One tryptophan stands out at this site. It sits on a strand of the target, a PemK-like, MazF-like toxin from Nocardia (the sequence may be one domain of it), and it offers a binder a broad aromatic face. Everything said here about binding, structures and outcomes alike, comes from computational structure prediction, not from measurement.

Target: MKTFTTAKNVWLAVGQLWTDIYRDGTRVLLVTDFAEPTTDAKGRARCQVSYRVVVRDGAQTTSARVQRIDADRLADPKLYALVTDPKLLAWVRGVQA

Starting binder, a 63-residue minibinder: MILKEIFRKLREFRRLAKKNPQFRQPYRVFRRDAISLPGLPEPVQEVFLELLEVYIEEAKKQQ

The two are predicted to dock like this:
């Protein structure tokens, strides 16, 4: 399982779901991959995170489109939150009561 | 009982997160969302437990 831990100790992993906070529409992002980590000019570890949008504006999406986000941006608590809500997890995974 | 197992796993995850700070915020988020579990169907509780176990196993690997 591919993972990346940010400089602020946020653990990111393939299979995680993250929801955005600052948009009028709500997206849920599924982490699918990590690019090879790099080091920027100031010596900070950087990593591009691959994801698919699996929920948009309250509806699941079947889009196969892979998008990229900087790990530090995904890990920013002002922008995104890890999904652990059991109803949302079950809904995205297709689990019925 | 799945619910008893979940709370047992949360206590285990708490201990692991004390030793590894990168899991402290995930622990707090799991603990918060576990409050809603008693009113939910068991298959939904199982999804939560499966995710929690992934975090526990990773925390053990990093020890």
């Amino acid at each position: 399982m591919k993972t990346f831990t940010t400089a602020k100790n946020v653990w990111l992993a393939v299979g995680q779901l993250w929801t955005d906070i600052y948009r009028d529409g709500t997206r849920v992002l599924l982490v699918t991959d990590f690019a090879e980590p790099t080091t920027d000019a100031k010596g900070r570890a950087r990593c591009q995170v691959s994801y698919r949008v699996v929920v948009r504006d309250g509806a699941q999406t079947t889009s196969a489109r892979v998008q990229r986000i900087d790990a530090d941006r995904l890990a920013d608590p002002k922008l995104y939150a890890l999904v652990t809500d059991p109803k949302l997890l079950a809904w995205v995974r297709g689990v019925q009561a | 009982m799945i619910l008893k197992e979940i709370f047992r796993k949360l206590r285990e995850f708490r201990r692991l997160a004390k030793k590894n700070p990168q899991f402290r915020q995930p622990y707090r988020v799991f603990r918060r969302d576990a409050i809603s579990l008693p009113g939910l169907p068991e298959p939904v509780q199982e999804v939560f437990l499966e995710l929690l176990e992934v975090y526990i196993e990773e925390a053990k690997k990093q020890q």

The tryptophan is W11 of the target. In the starting model, the binder's Q22, Y55 and E58 pack against it, and Q22 also hydrogen-bonds to the target's T5. Further along, binder D33 hydrogen-bonds to target T84 and to the backbone of D85, while L37, L40, V44 and F48 gather around target P86. Binder V47 and L51 cover the target helix that carries L89 and R93. Each mutant below is compared with the working design, the best one so far.

## R32Y + S36Y

Say we engineer R32Y and S36Y into the binder's helix 2. Gain, loss, or no real change in binding?

Result: Loss, and a large one, by prediction. In the working design, R32 only grazes target T84 and S36 only grazes P86. Neither new tyrosine makes a lasting contact with the target. Perhaps these rings are simply too large to settle here. The working design stays as it was.

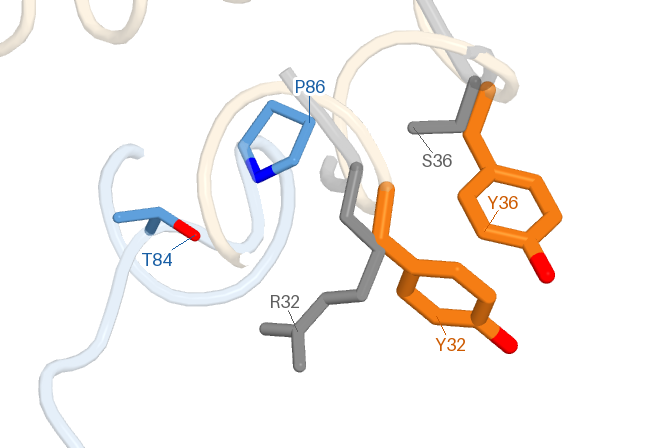
S36Y and R32Y near target T84 and P86, with old side chains in gray, new ones in orange and target residues in blue. Here and below, any dashes link polar atoms that lie close in one sampled model; only those that persist from model to model count as bonds in the text.

## F30Y + D33H

Does the F30Y + D33H mutant hold on to the target more tightly?

Result: Seemingly not; its predicted grip loosens greatly. F30 packs on target T84, and D33 hydrogen-bonds to T84 and to the backbone of D85. For the mutant, the model finds no placement it trusts, so there are no new contacts to read. Histidine is bulkier than aspartate, which may matter at 33, but the two mutations come together. Neither is kept.

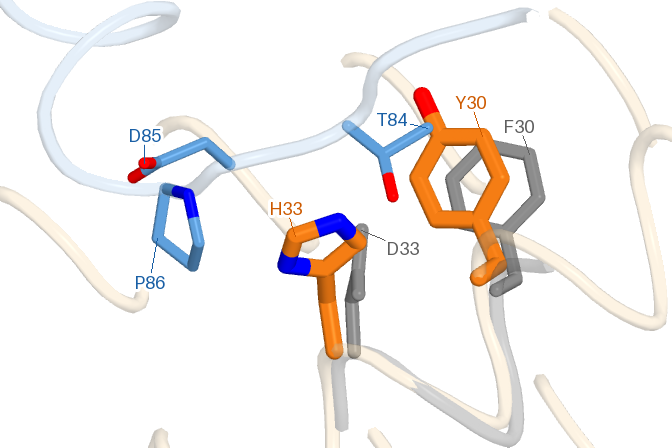
D33H and F30Y beside target T84, D85 and P86.

## R32G + D33L

True or false: R32G + D33L boosts the binder's affinity for the target.

Result: False; predicted affinity drops sharply. Again the mutant has no trustworthy pose. What is at stake is D33's hydrogen bonding to target T84 and D85, since R32 offers little more than a light touch on T84. A leucine side chain cannot hydrogen-bond, a plausible part of the loss, though R32G may contribute. The working design is unchanged.

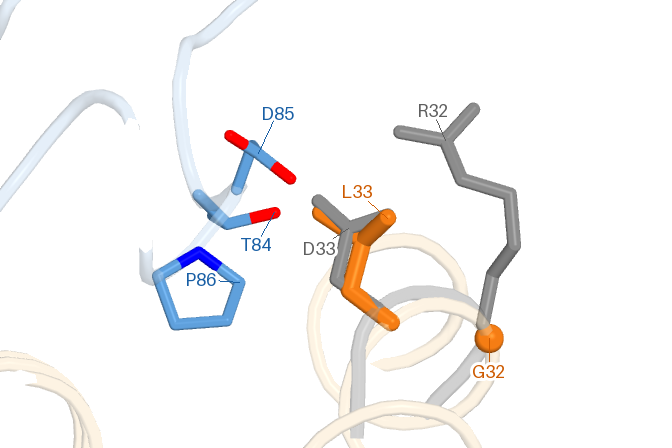
D33L and R32G, laid onto the earlier design's pose, near target T84, D85 and P86.

## V29A + S36M

Say we engineer V29A and S36M into helix 2. Gain, loss, or no real change in binding?

Result: Gain, by prediction. A29 still packs on target T84, as V29 does. M36 now packs on target D85 and P86, where S36 makes only slight contact. Methionine is longer and greasier than serine, which probably suits the proline, though the pair is tested only together. Both mutations carry forward.

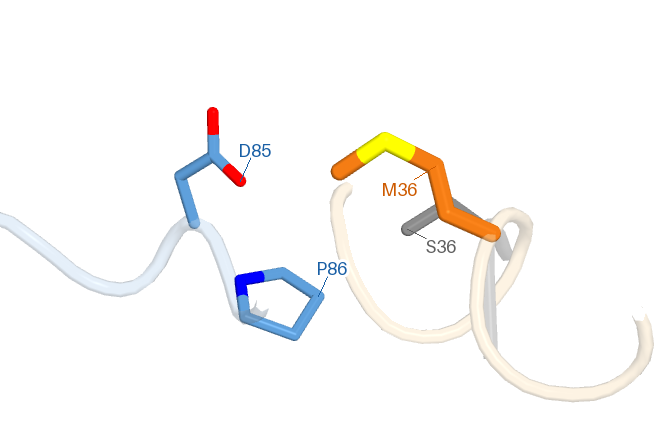
S36M beside target D85 and P86.

## P43D + E58D

Does the P43D + E58D mutant, with both changes in helix 3, hold on to the target more tightly?

Result: Seemingly not; the predicted grip is far weaker. Yet D43 packs on target V95, where P43 only skims V95 and Q96, and D58 still packs on W11 as E58 does. The contacts do not explain this loss. Neither mutation is kept.

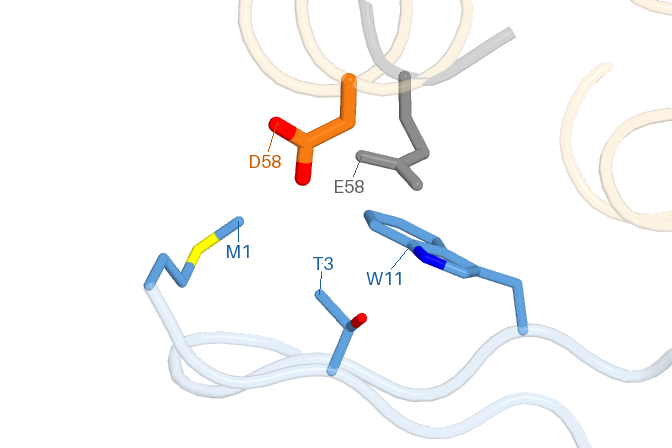
E58D near target M1, T3 and W11.

## V47N + L51Y

True or false: V47N + L51Y, both in helix 3, boosts the binder's affinity for the target.

Result: True, predicted affinity goes up. V47 packs on target L89, A90, R93 and V95. N47 gives up some of that packing but hydrogen-bonds to R93 and to the backbone of L89, and stays against V95. Y51 packs on L89 and R93, where L51 reaches only L89. Binder V54 and E58 also gain packing on target M1. Asparagine's polarity probably helps beside a charged arginine. Both mutations join the working design.

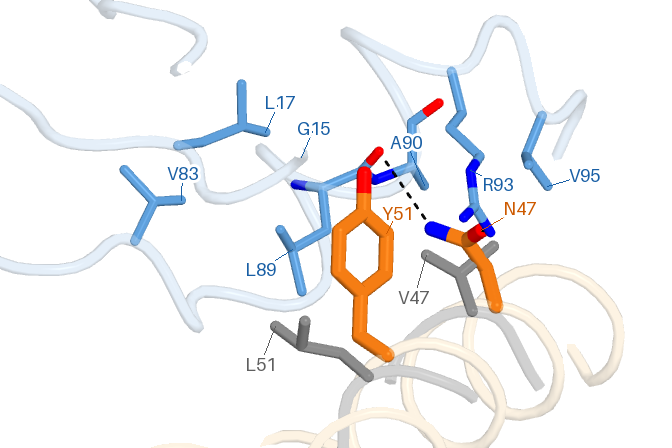
V47N and L51Y near target G15, L17, V83, L89, A90, R93 and V95.

## F23Y + L37F

Say we engineer F23Y and L37F into helix 2. Gain, loss, or no real change in binding?

Result: Loss, and a large one, by prediction. F23 packs on target W11 and L37 on target P86, but the mutant's pose is too uncertain to show what replaces those contacts. Both new side chains are larger, so crowding is possible; which one matters cannot be told. The working design stands.

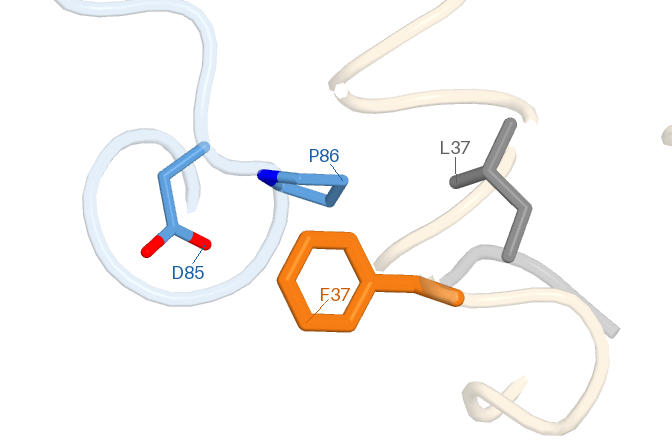
L37F beside target D85 and P86.

## Q22K + D33S

Does the Q22K + D33S mutant hold on to the target more tightly?

Result: Seemingly not; its predicted grip stays similar. K22 keeps Q22's hydrogen bond to target T5 and its packing on T5, N9 and W11. S33 still hydrogen-bonds to T84, both side chain and backbone, but loses D85. E58 also loses its packing on M1. Both replacements are polar, which may be why most of the contacts survive. With no gain, neither is kept.

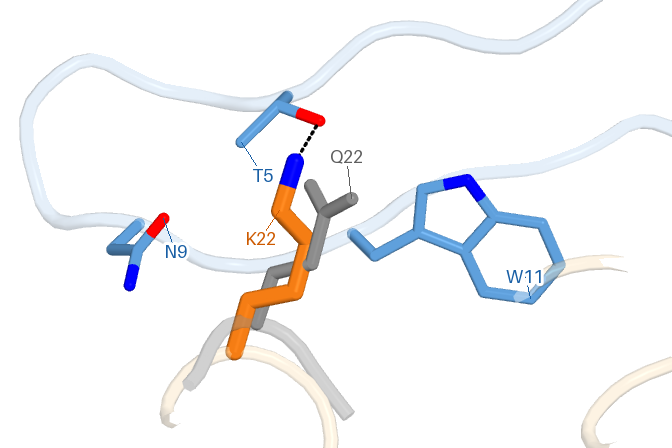
Q22K near target T5, N9 and W11.

## N47I + Y51L

True or false: N47I + Y51L boosts the binder's affinity for the target.

Result: False; predicted affinity goes down. I47 packs on target L89, A90, R93 and V95, more residues than N47 packs on, but N47's hydrogen bonds to R93 and the L89 backbone vanish. L51 keeps L89 and loses R93, while V54 and E58 let go of M1. Greasy side chains cannot replace hydrogen bonds, a likely part of the cost. The working design keeps N47 and Y51.

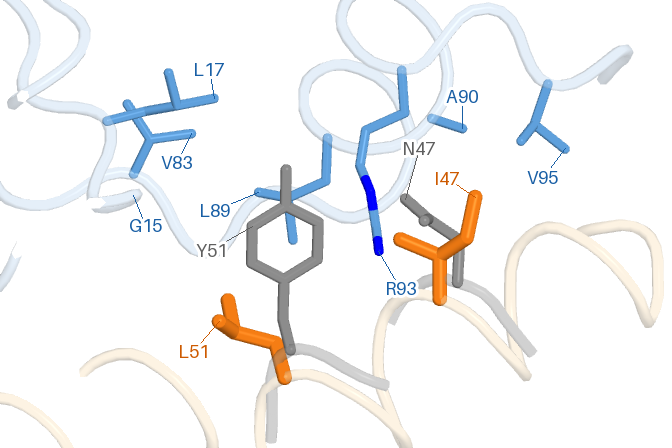
N47I and Y51L near target G15, L17, V83, L89, A90, R93 and V95.

## A29I + Y51D

Say we engineer A29I and Y51D into the binder. Gain, loss, or no real change in binding?

Result: Loss, and a large one, by prediction. A29 packs on target T84 and hydrogen-bonds to it through its own backbone; Y51 packs on L89 and R93. The mutant has no dependable pose, so the fate of these contacts is unknown. Isoleucine's extra bulk at 29 is one suspect, but the pair hides the culprit. Neither is kept.

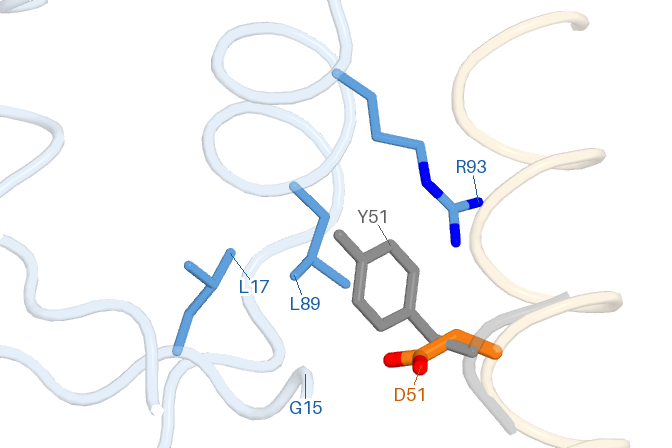
Y51D, laid onto the earlier design's pose, near target G15, L17, L89 and R93.

## R31A + N47Q

Does the R31A + N47Q mutant hold on to the target more tightly?

Result: Seemingly not; its predicted grip loosens. Position 31 has no steady target contact before or after. Q47 packs on target L89, R93 and V95 and hydrogen-bonds to the backbone of A90, but loses N47's hydrogen bonds to R93 and the L89 backbone. Y51 gains a hydrogen bond to the backbone of L17, while E50 loses a salt bridge with R93, Q22 its packing on T5 and E58 its packing on M1. Glutamine is longer than asparagine, which may be why it settles differently. The working design stays put.

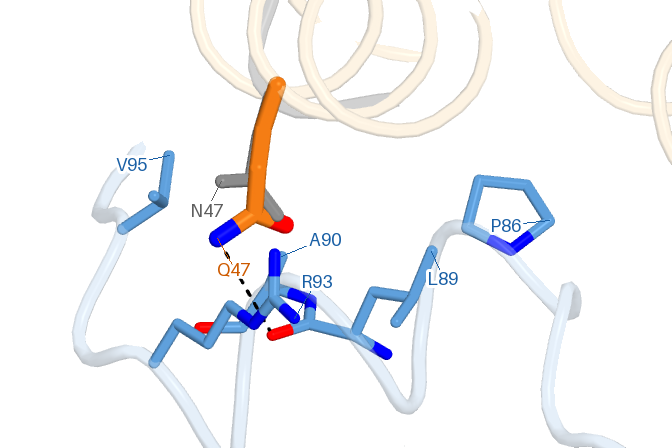
N47Q near target P86, L89, A90, R93 and V95.

## A29V + Y51L

True or false: A29V + Y51L boosts the binder's affinity for the target.

Result: False; predicted affinity falls sharply. V29 keeps both the packing and the backbone hydrogen bond to target T84. L51 holds L89 but not R93, N47 loses its hydrogen bond to the L89 backbone, and V54 loses M1. F48 gains packing on T84. These losses point the right way but look modest beside so large a drop, so the contacts explain it only in part. Neither mutation is kept.

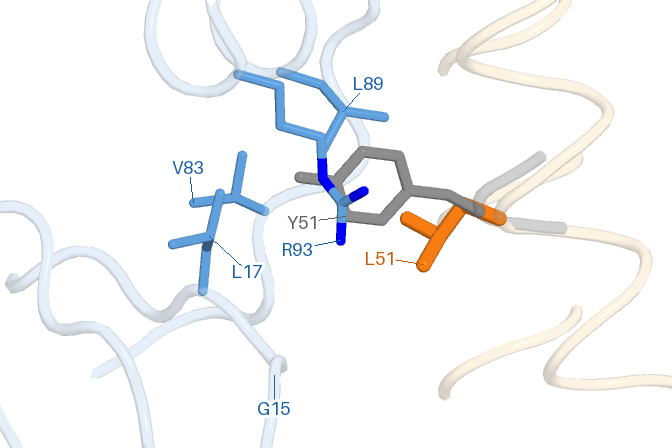
Y51L near target G15, L17, V83, L89 and R93.

## F30Y + P41S

Say we engineer F30Y into helix 2 and P41S into the loop after it. Gain, loss, or no real change in binding?

Result: No real change, by prediction. Y30 packs on target T84 just as F30 does, perhaps because the aromatic ring is kept. S41 has only faint contact with Q96 and A97, where P41 packs on A97. R32 gains a hydrogen bond to T84, while Q22 loses packing on T5 and E58 on M1. The working design is unchanged.

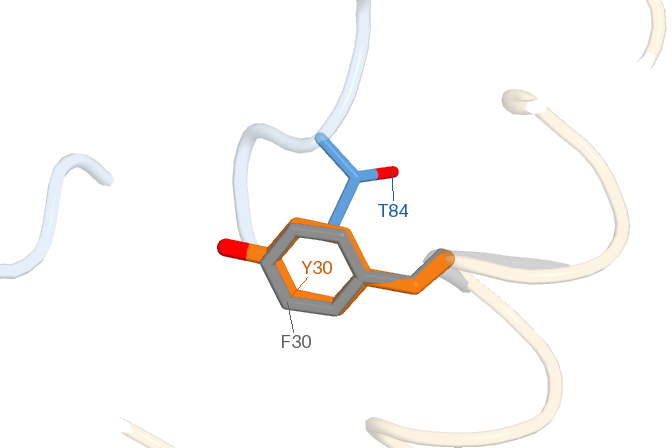
F30Y beside target T84.

## F23K + F48M

Does the F23K + F48M mutant hold on to the target more tightly?

Result: Seemingly not; the predicted grip is far weaker. K23 still packs on target W11 and M48 on P86, so the direct contacts look intact. Elsewhere, N47 loses its hydrogen bond to the L89 backbone and Y55 loses its own to Q16. Both mutations remove an aromatic ring, which may matter more than the contacts show. Neither is kept.

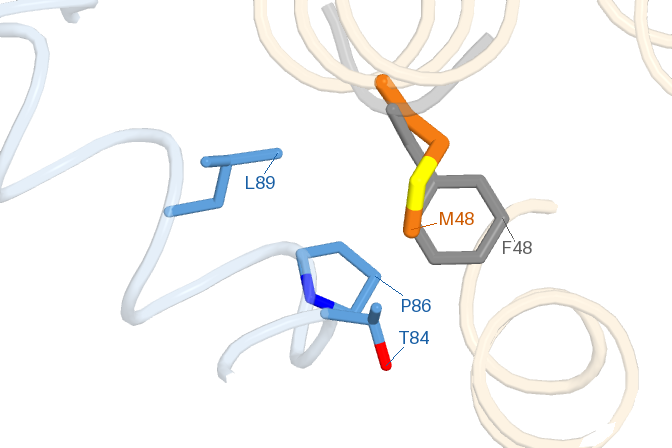
F48M near target T84, P86 and L89.

## Y51E + I56V

True or false: Y51E + I56V, both in helix 3, boosts the binder's affinity for the target.

Result: True, predicted affinity goes up. E51 still packs on target L89 and forms a salt bridge with R93, where Y51 only packs. There is a price: N47 now packs on R93 but loses its hydrogen bonds to R93 and the L89 backbone, and E50 loses its own salt bridge with R93. Position 56 has no steady target contact either way. Opposite charges at 51 and R93 probably help. Both mutations carry forward.

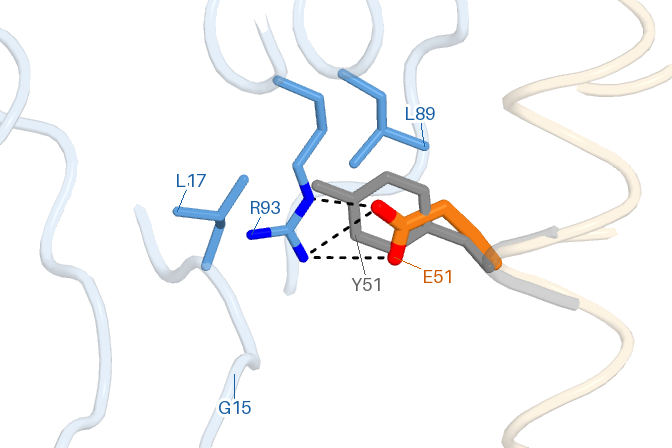
Y51E near target G15, L17, L89 and R93.

## D33F + F48V

Say we engineer D33F and F48V into the binder. Gain, loss, or no real change in binding?

Result: Loss, and a large one, by prediction. D33's hydrogen bonds to target T84 and the D85 backbone are at stake, as is F48's packing on P86, and the mutant yields no reliable pose. Phenylalanine's side chain cannot hydrogen-bond, a likely problem at 33, but F48V may share the blame. Neither is kept.

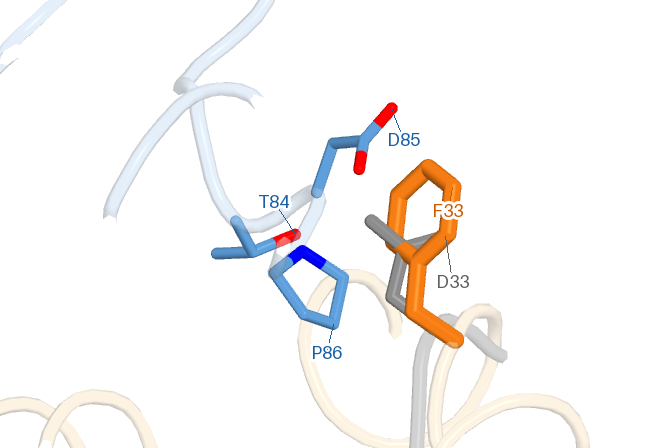
D33F near target T84, D85 and P86.

## What this target wants from a binder

The best design overall is the Y51E + I56V mutant. It differs from the start by V29A, S36M, V47N, L51E and I56V, and is predicted to bind far better.

Final binder: MILKEIFRKLREFRRLAKKNPQFRQPYRAFRRDAIMLPGLPEPVQENFLEELEVYVEEAKKQQ

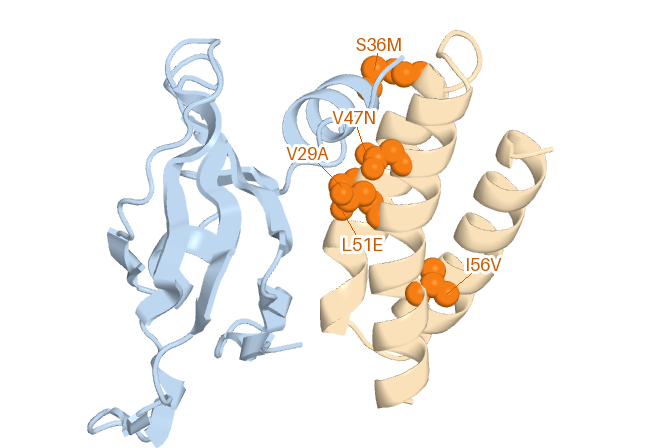
The whole final complex, target in pale blue and binder in pale orange, with side chains that differ from the start as orange spheres.

At target T84 and D85, the predictions favor a compact, polar residue at binder position 33. Aspartate and serine both serve, while every mutant with histidine, leucine or phenylalanine there does far worse, always alongside a second mutation. Nearby, position 29 seems best kept small: alanine is part of a gain, and returning to valine or trying isoleucine accompanies large losses.

Around target P86, they favor greasy side chains: M36, L37, V44 and F48. Tyrosine at 36 appears only in a failing pair, as do the changes at 37 and 48, so these are cautions, not proofs.

By R93, a glutamate at 51 looks best, with tyrosine next; leucine and aspartate come with losses. At 47, asparagine is favored over isoleucine or glutamine, even though its hydrogen bonds are gone from the final model.

At W11, the predictions favor keeping F23, Y55 and E58, with a polar residue at 22. Above all, avoid judging a mutation by its contacts alone: P43D + E58D and F23K + F48M keep their direct contacts and still fare far worse.